# Side-chain choices for a minibinder against a DUF177 protein

An exposed leucine stands out on one helix of this target, a greasy landmark with a glutamate and a lysine close by. The target is a DUF177 domain-containing protein from Ignavibacteriota, possibly just one domain of it.

Target sequence: MAIKFNIGTLNEGSQTLELISDEKELGIGEGFLKEPLAISLELFKTTHQLDLKANINGTIFLECDRCLEKFEKKFNTSFQLIFVQQTHREEAFSEEEIRTYSPHMKSVDITTDIKEAVILTVPMKKLPDEKPDGSCSWCGRTKDFWKDILVEKSDDDD

Starting binder, 76 residues: GRYLSVEEVQAIFREKGGKASIKEKRRILRLYRLALRREYRDRISEEEFDRAMERMLEAIRNGDVDALDAIVREYQ

The two are predicted to dock like this:
């Protein structure tokens, strides 16, 4: 299913929508999310404009770049969209993404926007946090463990 | 107008590279989407455009300037 809502039925002023969306609805891949995403949409509607702020909380599974075991990473991310009825001026330097919507549209679909926001939270280095003693918070392996592996190549600075 | 060319967006991304924050990566992705829709709208299918944007998203996430440049060149 897609994440859609109908702009025309929204009352003017401020409102909040709380949504749950799973990986199938997002088209993001099986086994990527530990649980459905918690999505909060803050909406501010005027006669010809809708401001949308999305706040997304979730937990993704990642493969550790060091030990190759799967670990969990909680994330929070947000983005803003502006839907305007009467202009096509998508400002290149605006922090908000500006979109045109037609009075004939019954709904808008933000599925891809949410999917992209989630994907962009995946870090370049996929490593769990370290405990204060320098061991991995997920697998428990220490820096001494990695130093003693003579057969395997190290790709990281440990 | 305030529309950037593909080359201008490339220059922005090269300046940031792997140092871009998540917010900056989102902005760069949006700028590429807008520039490519303006420059190539009638020359590629919607399906092909969507696949290109997915590939570009991964390159932007990784800060991979060379990969992103290569993807863009496929459409020039």
């Amino acid at each position: 299913m897609a994440i859609k809502f109908n702009i025309g039925t929204l009352n003017e002023g401020s409102q909040t929508l709380e949504l749950i969306s799973d990986e199938k609805e997002l088209g993001i891949g099986e086994g990527f999310l530990k649980e459905p995403l918690a999505i909060s949409l803050e909406l501010f509607k005027t006669t010809h404009q809708l401001d949308l702020k999305a706040n997304i909380n979730g937990t993704i599974f990642l493969e550790c770049d060091r030990c190759l075991e799967k670990f969990e990473k909680k994330f929070n991310t947000s983005f803003q969209l502006i839907f305007v009825q009467q202009t096509h001026r998508e400002e290149a330097f605006s922090e908000e993404e500006i979109r045109t919507y037609s009075p004939h549209m019954k709904s808008v679909d933000i599925t891809t926007d949410i999917k992209e926001a989630v994907i962009l939270t995946v870090p370049m280095k996929k490593l769990p946090d370290e405990k204060p003693d320098g061991s991995c918070s997920w697998c428990g392996r220490t820096k001494d463990f990695w130093k003693d592996i003579l057969v395997e190549k190290s790709d990281d600075d440990d | 107008g305030r529309y950037l060319s593909v080359e201008e967006v490339q220059a922005i991304f090269r300046e940031k590279g792997g140092k871009a924050s998540i917010k900056e990566k989102r902005r760069i992705l949006r700028l590429y989407r807008l520039a490519l829709r303006r420059e190539y709208r009638d020359r590629i299918s919607e399906e092909e455009f969507d696949r290109a944007m997915e590939r570009m998203l991964e390159a932007i996430r990784n800060g991979d300037v060379d990969a992103l440049d290569a993807i863009v060149r496929e459409y020039q």

Every structure and outcome here reflects how a prediction model sees the interface, and none comes from an experiment.

That leucine is target Leu120. The binder's second and third helices lie against it and its neighbours, while the binder's N-terminal loop approaches an acidic stretch running from target Glu90 to Glu97. Replacements are always in the binder, and the residues they touch are always the target's. The starting design is the current lead until another scores above it.

## 1. Positions 2 and 61

This design changes arginine 2 to lysine and arginine 61 to glutamate. Arg2 rests on Phe93. Arg61 lies across Ile119, Leu120 and Val122 and hydrogen-bonds to the backbone of Val122 and Pro123, near the like charge of Lys126.

The modelled interface deteriorates sharply, leaving no reliable pose. Glutamate might seem a good partner for Lys126, but it cannot donate hydrogen bonds to backbone carbonyls, which probably matters more.

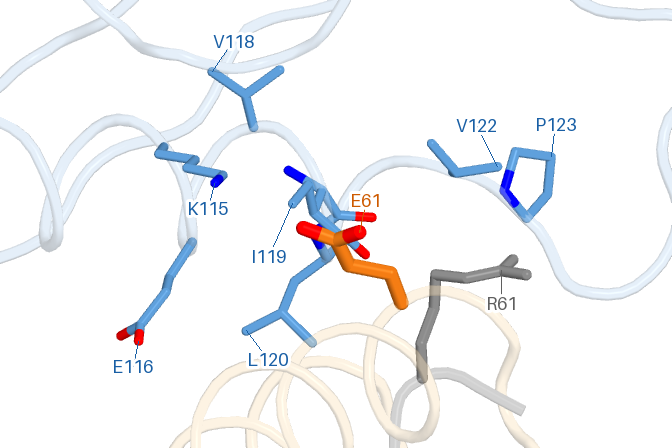
Arginine 61 to glutamate, overlaid on the earlier pose near Ile119, Val122 and Pro123, with the old side chain gray, the new one orange and target residues blue. Only one of the repeated predictions is pictured each time, with dashes for its possible hydrogen bonds; the text counts only contacts that most of the models share.

## 2. Positions 3, 25 and 27

The replacements are tyrosine 3 to glutamate, lysine 25 to arginine and arginine 27 to lysine. Tyr3 contacts Glu90, Lys25 leans on Leu120, and Arg27 grazes Ala92 through Ser94.

The design scores below the current lead. In a shifted pose, Glu3 meets Phe93, Arg25 bonds to the backbone of Leu120 and Val122, and Lys27 pairs with Glu95. Binder Arg61 loses its backbone hydrogen bonds, however, which may outweigh the additions.

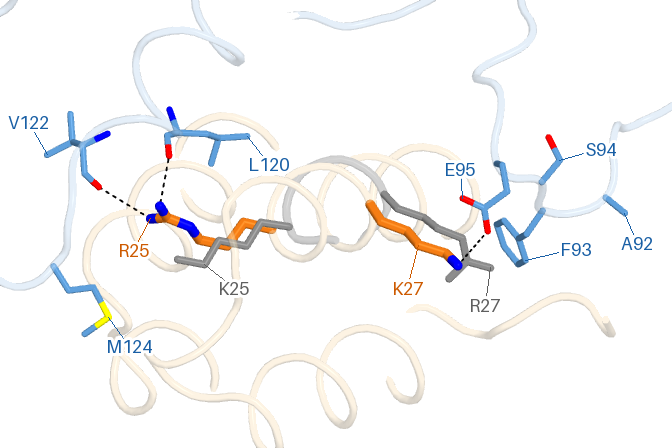
Lysine 25 to arginine and arginine 27 to lysine, with target Glu95, Leu120 and Val122.

## 3. Positions 3, 56 and 57

Here the changes are tyrosine 3 to arginine, methionine 56 to valine and leucine 57 to lysine. Tyr3 touches Glu90, Met56 has no lasting target contact, and Leu57 nestles against Glu116, Ile119 and Leu120.

A large predicted loss follows, and the binder cannot be placed with confidence. Putting a charge against Ile119 and Leu120 is a plausible cause, though it is not tested alone.

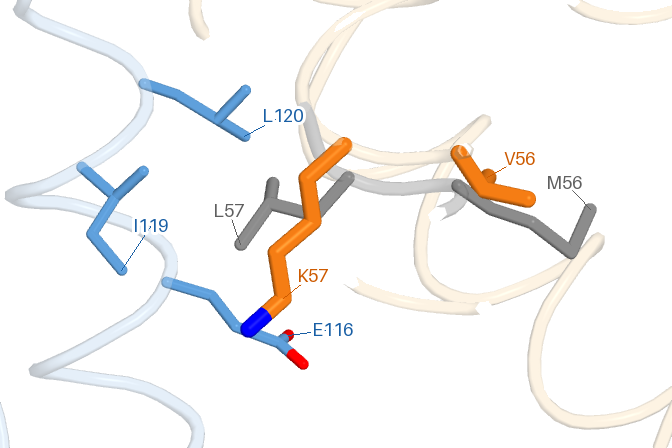
Leucine 57 to lysine and methionine 56 to valine, with target Glu116, Ile119 and Leu120.

## 4. Positions 3 and 58

Next come tyrosine 3 to asparagine and glutamate 58 to aspartate. The tyrosine sits against Glu90, while Glu58 has no regular partner on the target.

The modelled interface deteriorates. Asn3 only brushes Ala92. Elsewhere, binder Arg27 gains a bond to the Ser94 backbone, and binder Arg33 comes near the positive Arg99. Lost ring packing or that repulsion could be responsible.

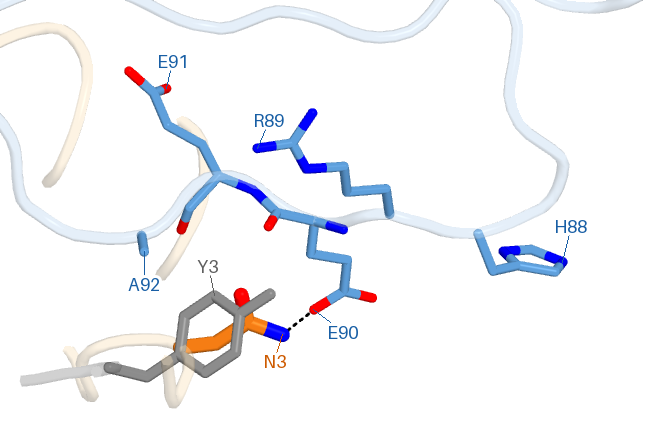
Tyrosine 3 to asparagine, beside target His88 through Ala92.

## 5. Positions 3, 26 and 57

This design combines tyrosine 3 to arginine, arginine 26 to lysine and leucine 57 to alanine. Tyr3 meets Glu90, Arg26 lies on Phe79 and Leu120, and Leu57 covers Glu116, Ile119 and Leu120.

It scores far below the current lead, with no dependable pose. Alanine is probably too small to cover the same surface, although the other replacements may contribute.

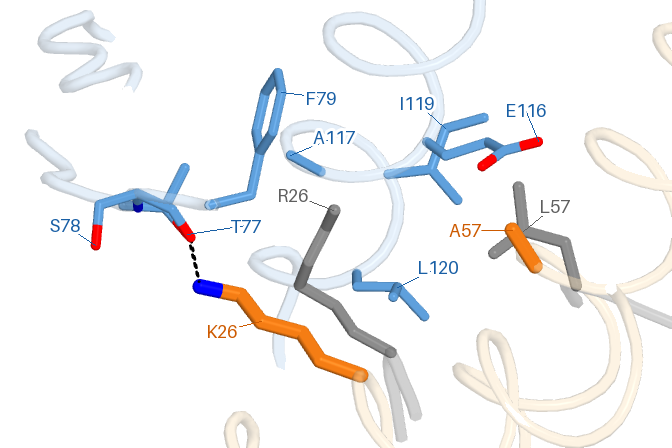
Arginine 26 to lysine and leucine 57 to alanine, with target Phe79, Ile119 and Leu120.

## 6. Positions 3, 22 and 61

The changes are tyrosine 3 to arginine, isoleucine 22 to glutamate and arginine 61 to lysine. Tyr3 contacts Glu90, Ile22 skims Thr77, Leu120 and Thr121, and Arg61 holds the backbone of Val122 and Pro123.

The result is a predicted loss. Arg3 forms a salt bridge with Glu90 and Glu22 hydrogen-bonds to Thr77, but Lys61 keeps only the packing against Ile119 and Val122. The new polar contacts apparently do not repay what Arg61 provided.

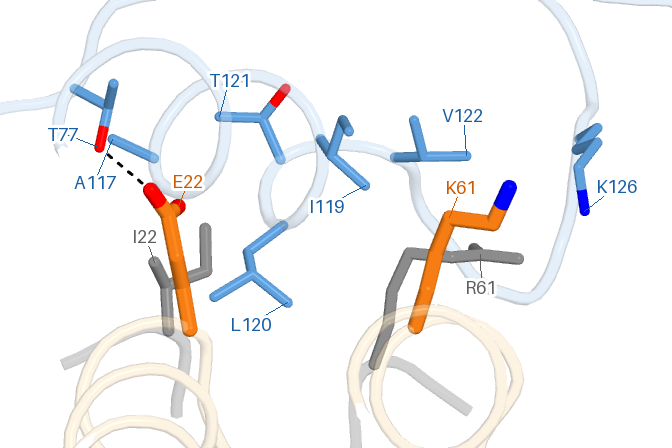
Arginine 61 to lysine and isoleucine 22 to glutamate, with target Thr77, Ile119 and Val122.

## 7. Positions 2 and 57

This design pairs arginine 2 to lysine with leucine 57 to glycine. Arg2 touches Phe93, and Leu57 fits against Glu116, Ile119 and Leu120.

The predicted loss is large, and no clear pose emerges. Glycine removes the side chain and tends to destabilize helices, so position 57 is the likelier cause.

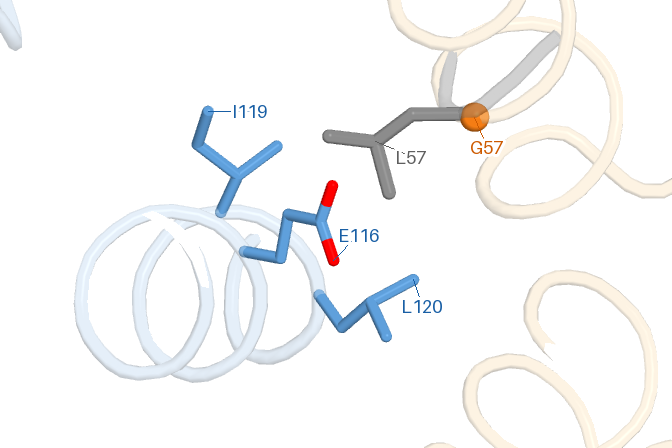
Leucine 57 to glycine, overlaid on the earlier pose beside target Glu116, Ile119 and Leu120.

## 8. Positions 27 and 61

The replacements are arginine 27 to glutamine and arginine 61 to lysine. Arg27 lightly touches Ala92 through Ser94, while Arg61 combines hydrophobic packing with bonds to the target backbone.

The design scores below the current lead. Gln27 makes no persistent contact, and Lys61 touches Ile119 and Val122 without the backbone bonds. This suggests that positive charge alone cannot stand in for arginine's broad, hydrogen-donating guanidinium group.

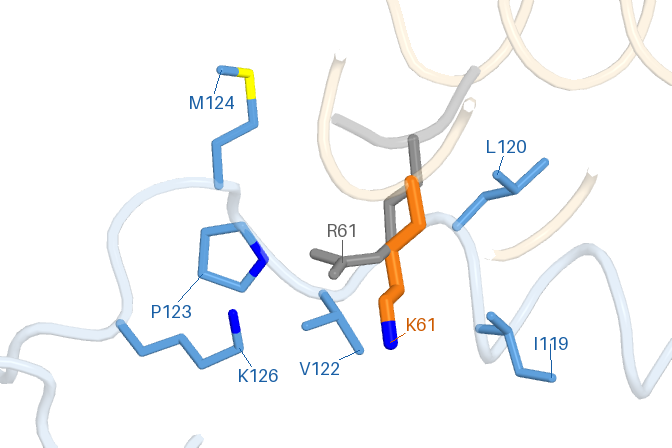
Arginine 61 to lysine, with target Ile119, Val122 and Pro123.

## 9. Positions 2 and 34

Here the changes are arginine 2 to glutamine and leucine 34 to valine. Arg2 rests on Phe93, and Leu34 just reaches Glu90.

The modelled interface holds about level, so the current lead stays. Gln2 lets go of the target while Val34 picks up Phe93. Either the Arg2 contact matters little or valine compensates for it.

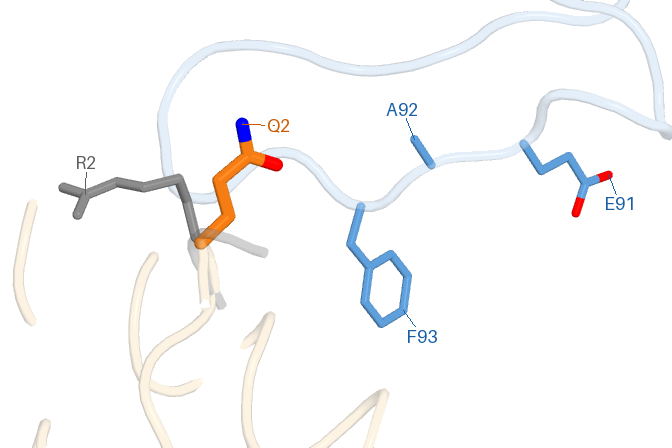
Arginine 2 to glutamine, with target Glu91, Ala92 and Phe93.

## 10. Positions 29 and 34

This design takes leucine 29 to asparagine and leucine 34 to arginine. Leu29 presses against Glu116, and Leu34 grazes Glu90.

A predicted loss results. Asn29 hydrogen-bonds to Glu116, and Arg34 makes only glancing contacts around the acidic stretch. An exposed hydrogen bond competes with water, so it may be worth less than the nonpolar packing it replaces.

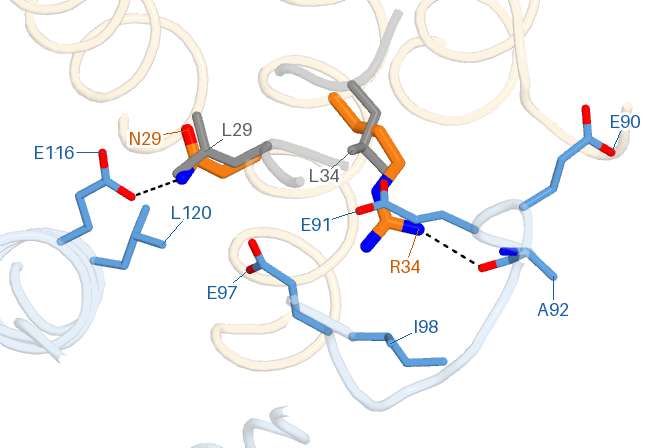
Leucine 34 to arginine and leucine 29 to asparagine, with target Glu90, Glu97 and Glu116.

## 11. Positions 3, 30 and 61

The changes are tyrosine 3 to histidine, arginine 30 to alanine and arginine 61 to tyrosine. Tyr3 touches Glu90. Arg30 lies on Glu97 and bonds to the backbone of Glu91 and Ser94, as Arg61 does at Val122 and Pro123.

The modelled interface deteriorates badly, and the binder's placement becomes uncertain. Removing both arginines probably strips away important anchors, though their shares cannot be separated.

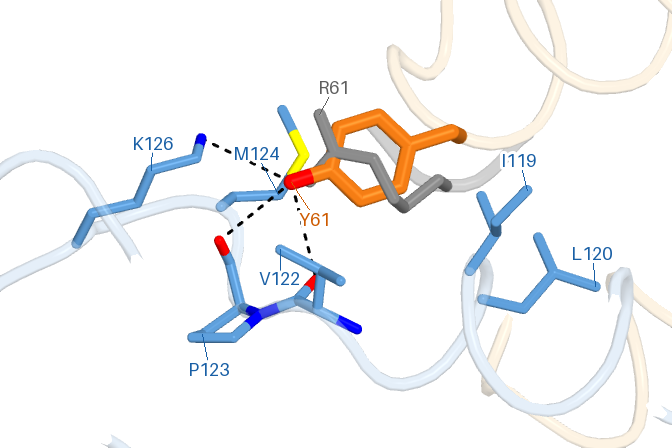
Arginine 61 to tyrosine, with target Ile119, Val122 and Pro123.

## 12. Positions 4 and 33

Next are leucine 4 to isoleucine and arginine 33 to glutamate. Leu4 contacts Ala92, and Arg33 forms a salt bridge with Glu116.

This design scores far below the current lead and has no trustworthy pose. The charge reversal is the likelier cause, since it would turn attraction to Glu116 into repulsion.

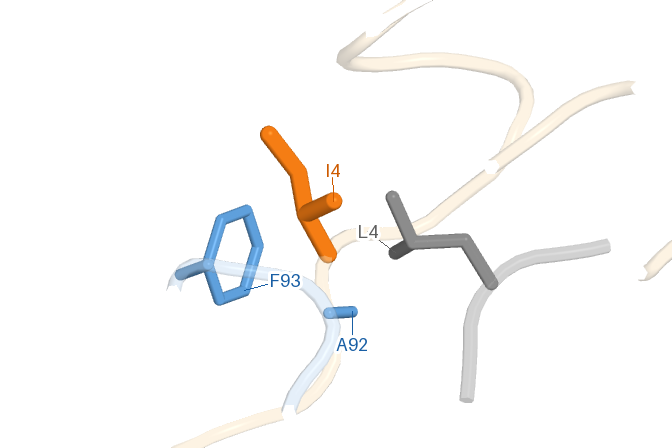
Leucine 4 to isoleucine, overlaid on the earlier pose near target Ala92 and Phe93.

## 13. Positions 26 and 62

The replacements are arginine 26 to glutamine and asparagine 62 to leucine. Arg26 lies against Phe79 and Leu120, and Asn62 brushes Met124.

The modelled interface improves, and both replacements carry forward in the new lead. Gln26 keeps the Leu120 contact and hydrogen-bonds to the backbone of Ser78, while Leu62 settles on Met124. The pose shifts, bringing binder Arg27 and Leu31 onto Glu96. An amide suits exposed strand backbone and leucine suits methionine, so either replacement, or both, could explain the gain.

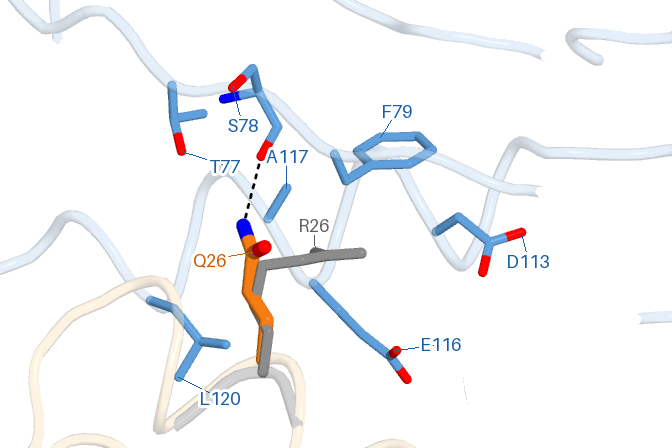
Arginine 26 to glutamine, with target Ser78, Phe79 and Leu120.

## 14. Positions 22, 26 and 61

This design changes isoleucine 22 to glutamate, glutamine 26 to arginine and arginine 61 to lysine. Ile22 now rests on Thr121, Gln26 bonds to the Ser78 backbone, and Arg61 still holds Val122 and Pro123.

The predicted loss is large. Glu22 gains a hydrogen bond to Thr77, but Arg26 and Lys61 make only packing contacts. Giving up backbone bonds on both sides of Leu120 is the probable cost.

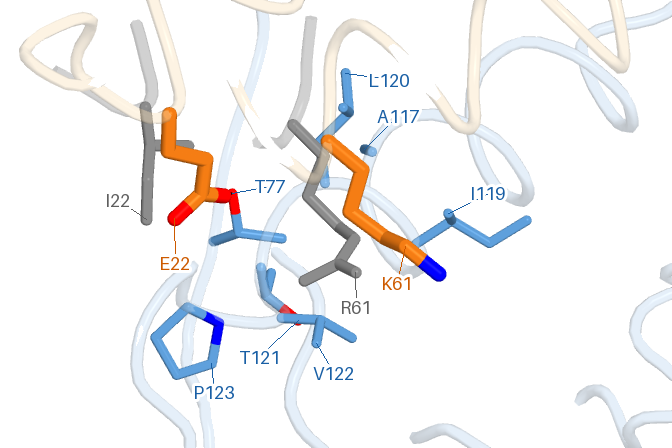
Arginine 61 to lysine and isoleucine 22 to glutamate, with target Thr77, Thr121 and Val122.

## 15. Positions 4, 29 and 34

Here the changes are leucine 4 to threonine, leucine 29 to methionine and leucine 34 to isoleucine. In the current lead, Leu4 has no stable partner, Leu29 touches Glu116, and Leu34 meets Glu95 and Glu96.

The design scores above the current lead and takes its place. Thr4 hydrogen-bonds to Glu95 through both backbone and side chain, Met29 stays on Glu116, and Ile34 stays on Glu95. The threonine bonds are a plausible source of the gain, but no design isolates them.

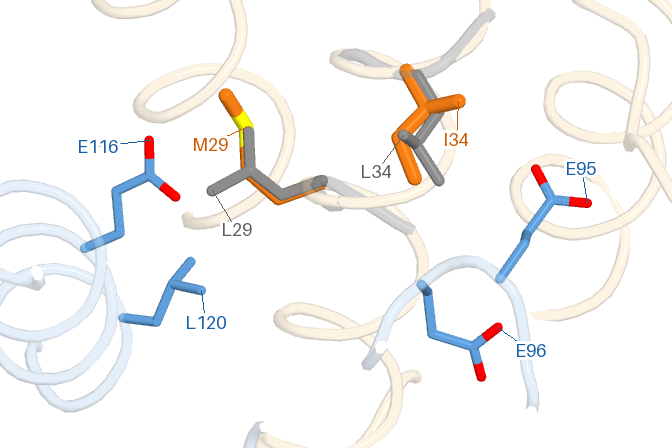
Leucine 34 to isoleucine and leucine 29 to methionine, with target Glu95, Glu96 and Glu116.

## 16. Positions 29 and 30

The replacements are methionine 29 to phenylalanine and arginine 30 to alanine. Met29 lies on Glu116. Arg30 now contacts Phe79 and Glu96, bonds to the Gln80 backbone and pairs with Asp113, close to the like charge of Arg99.

The modelled interface deteriorates severely, with no convincing pose, so neither replacement is kept. Alanine can make none of those polar contacts and also appears in design 11, which points toward position 30. The bulkier phenylalanine may add to the loss.

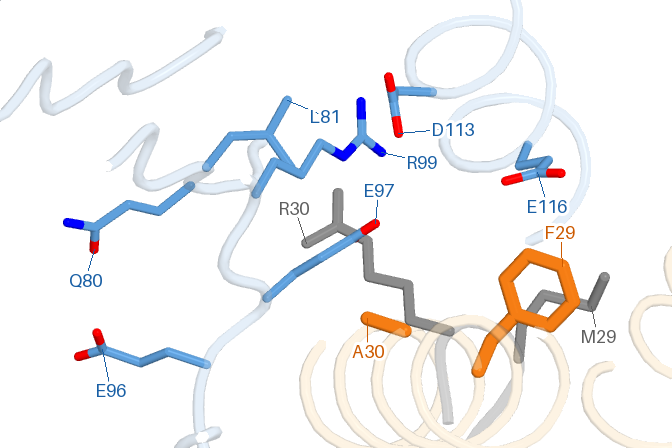
Arginine 30 to alanine and methionine 29 to phenylalanine, with target Gln80, Asp113 and Glu116.

## What the predictions favor

The best overall is design 15, which scores far above the start and has a confidently predicted interface. It carries Gln26 and Leu62 from design 13, plus Thr4, Met29 and Ile34.

Final sequence: GRYTSVEEVQAIFREKGGKASIKEKQRIMRLYRIALRREYRDRISEEEFDRAMERMLEAIRLGDVDALDAIVREYQ

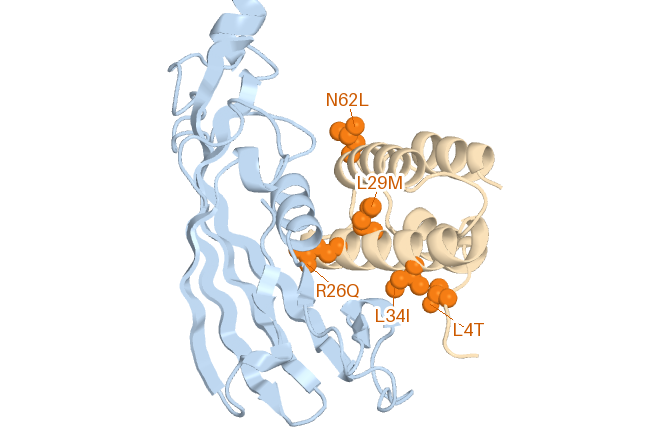
The final complex, with the target pale blue, the binder pale orange and side chains that differ from the start as orange spheres.

The predictions favor nonpolar cover over the target helix, with leucine at binder position 57 against Ile119 and Leu120, and leucine or methionine at 29 against Glu116. Around that patch they favor arginine at 61 for the Val122 and Pro123 backbone, at 30 for Gln80 and Asp113, and at 33 for Glu116. At the edges, predicted gains accompany glutamine at 26 by Ser78, leucine at 62 by Met124 and threonine at 4 by Glu95.

Because replacements come in groups, these assignments remain inferences. The predictions argue against a small or charged residue at 57, an acid at 33, alanine at 30, and lysine, glutamate or tyrosine at 61. They also discourage buying new peripheral salt bridges at the price of hydrogen bonds to the target backbone.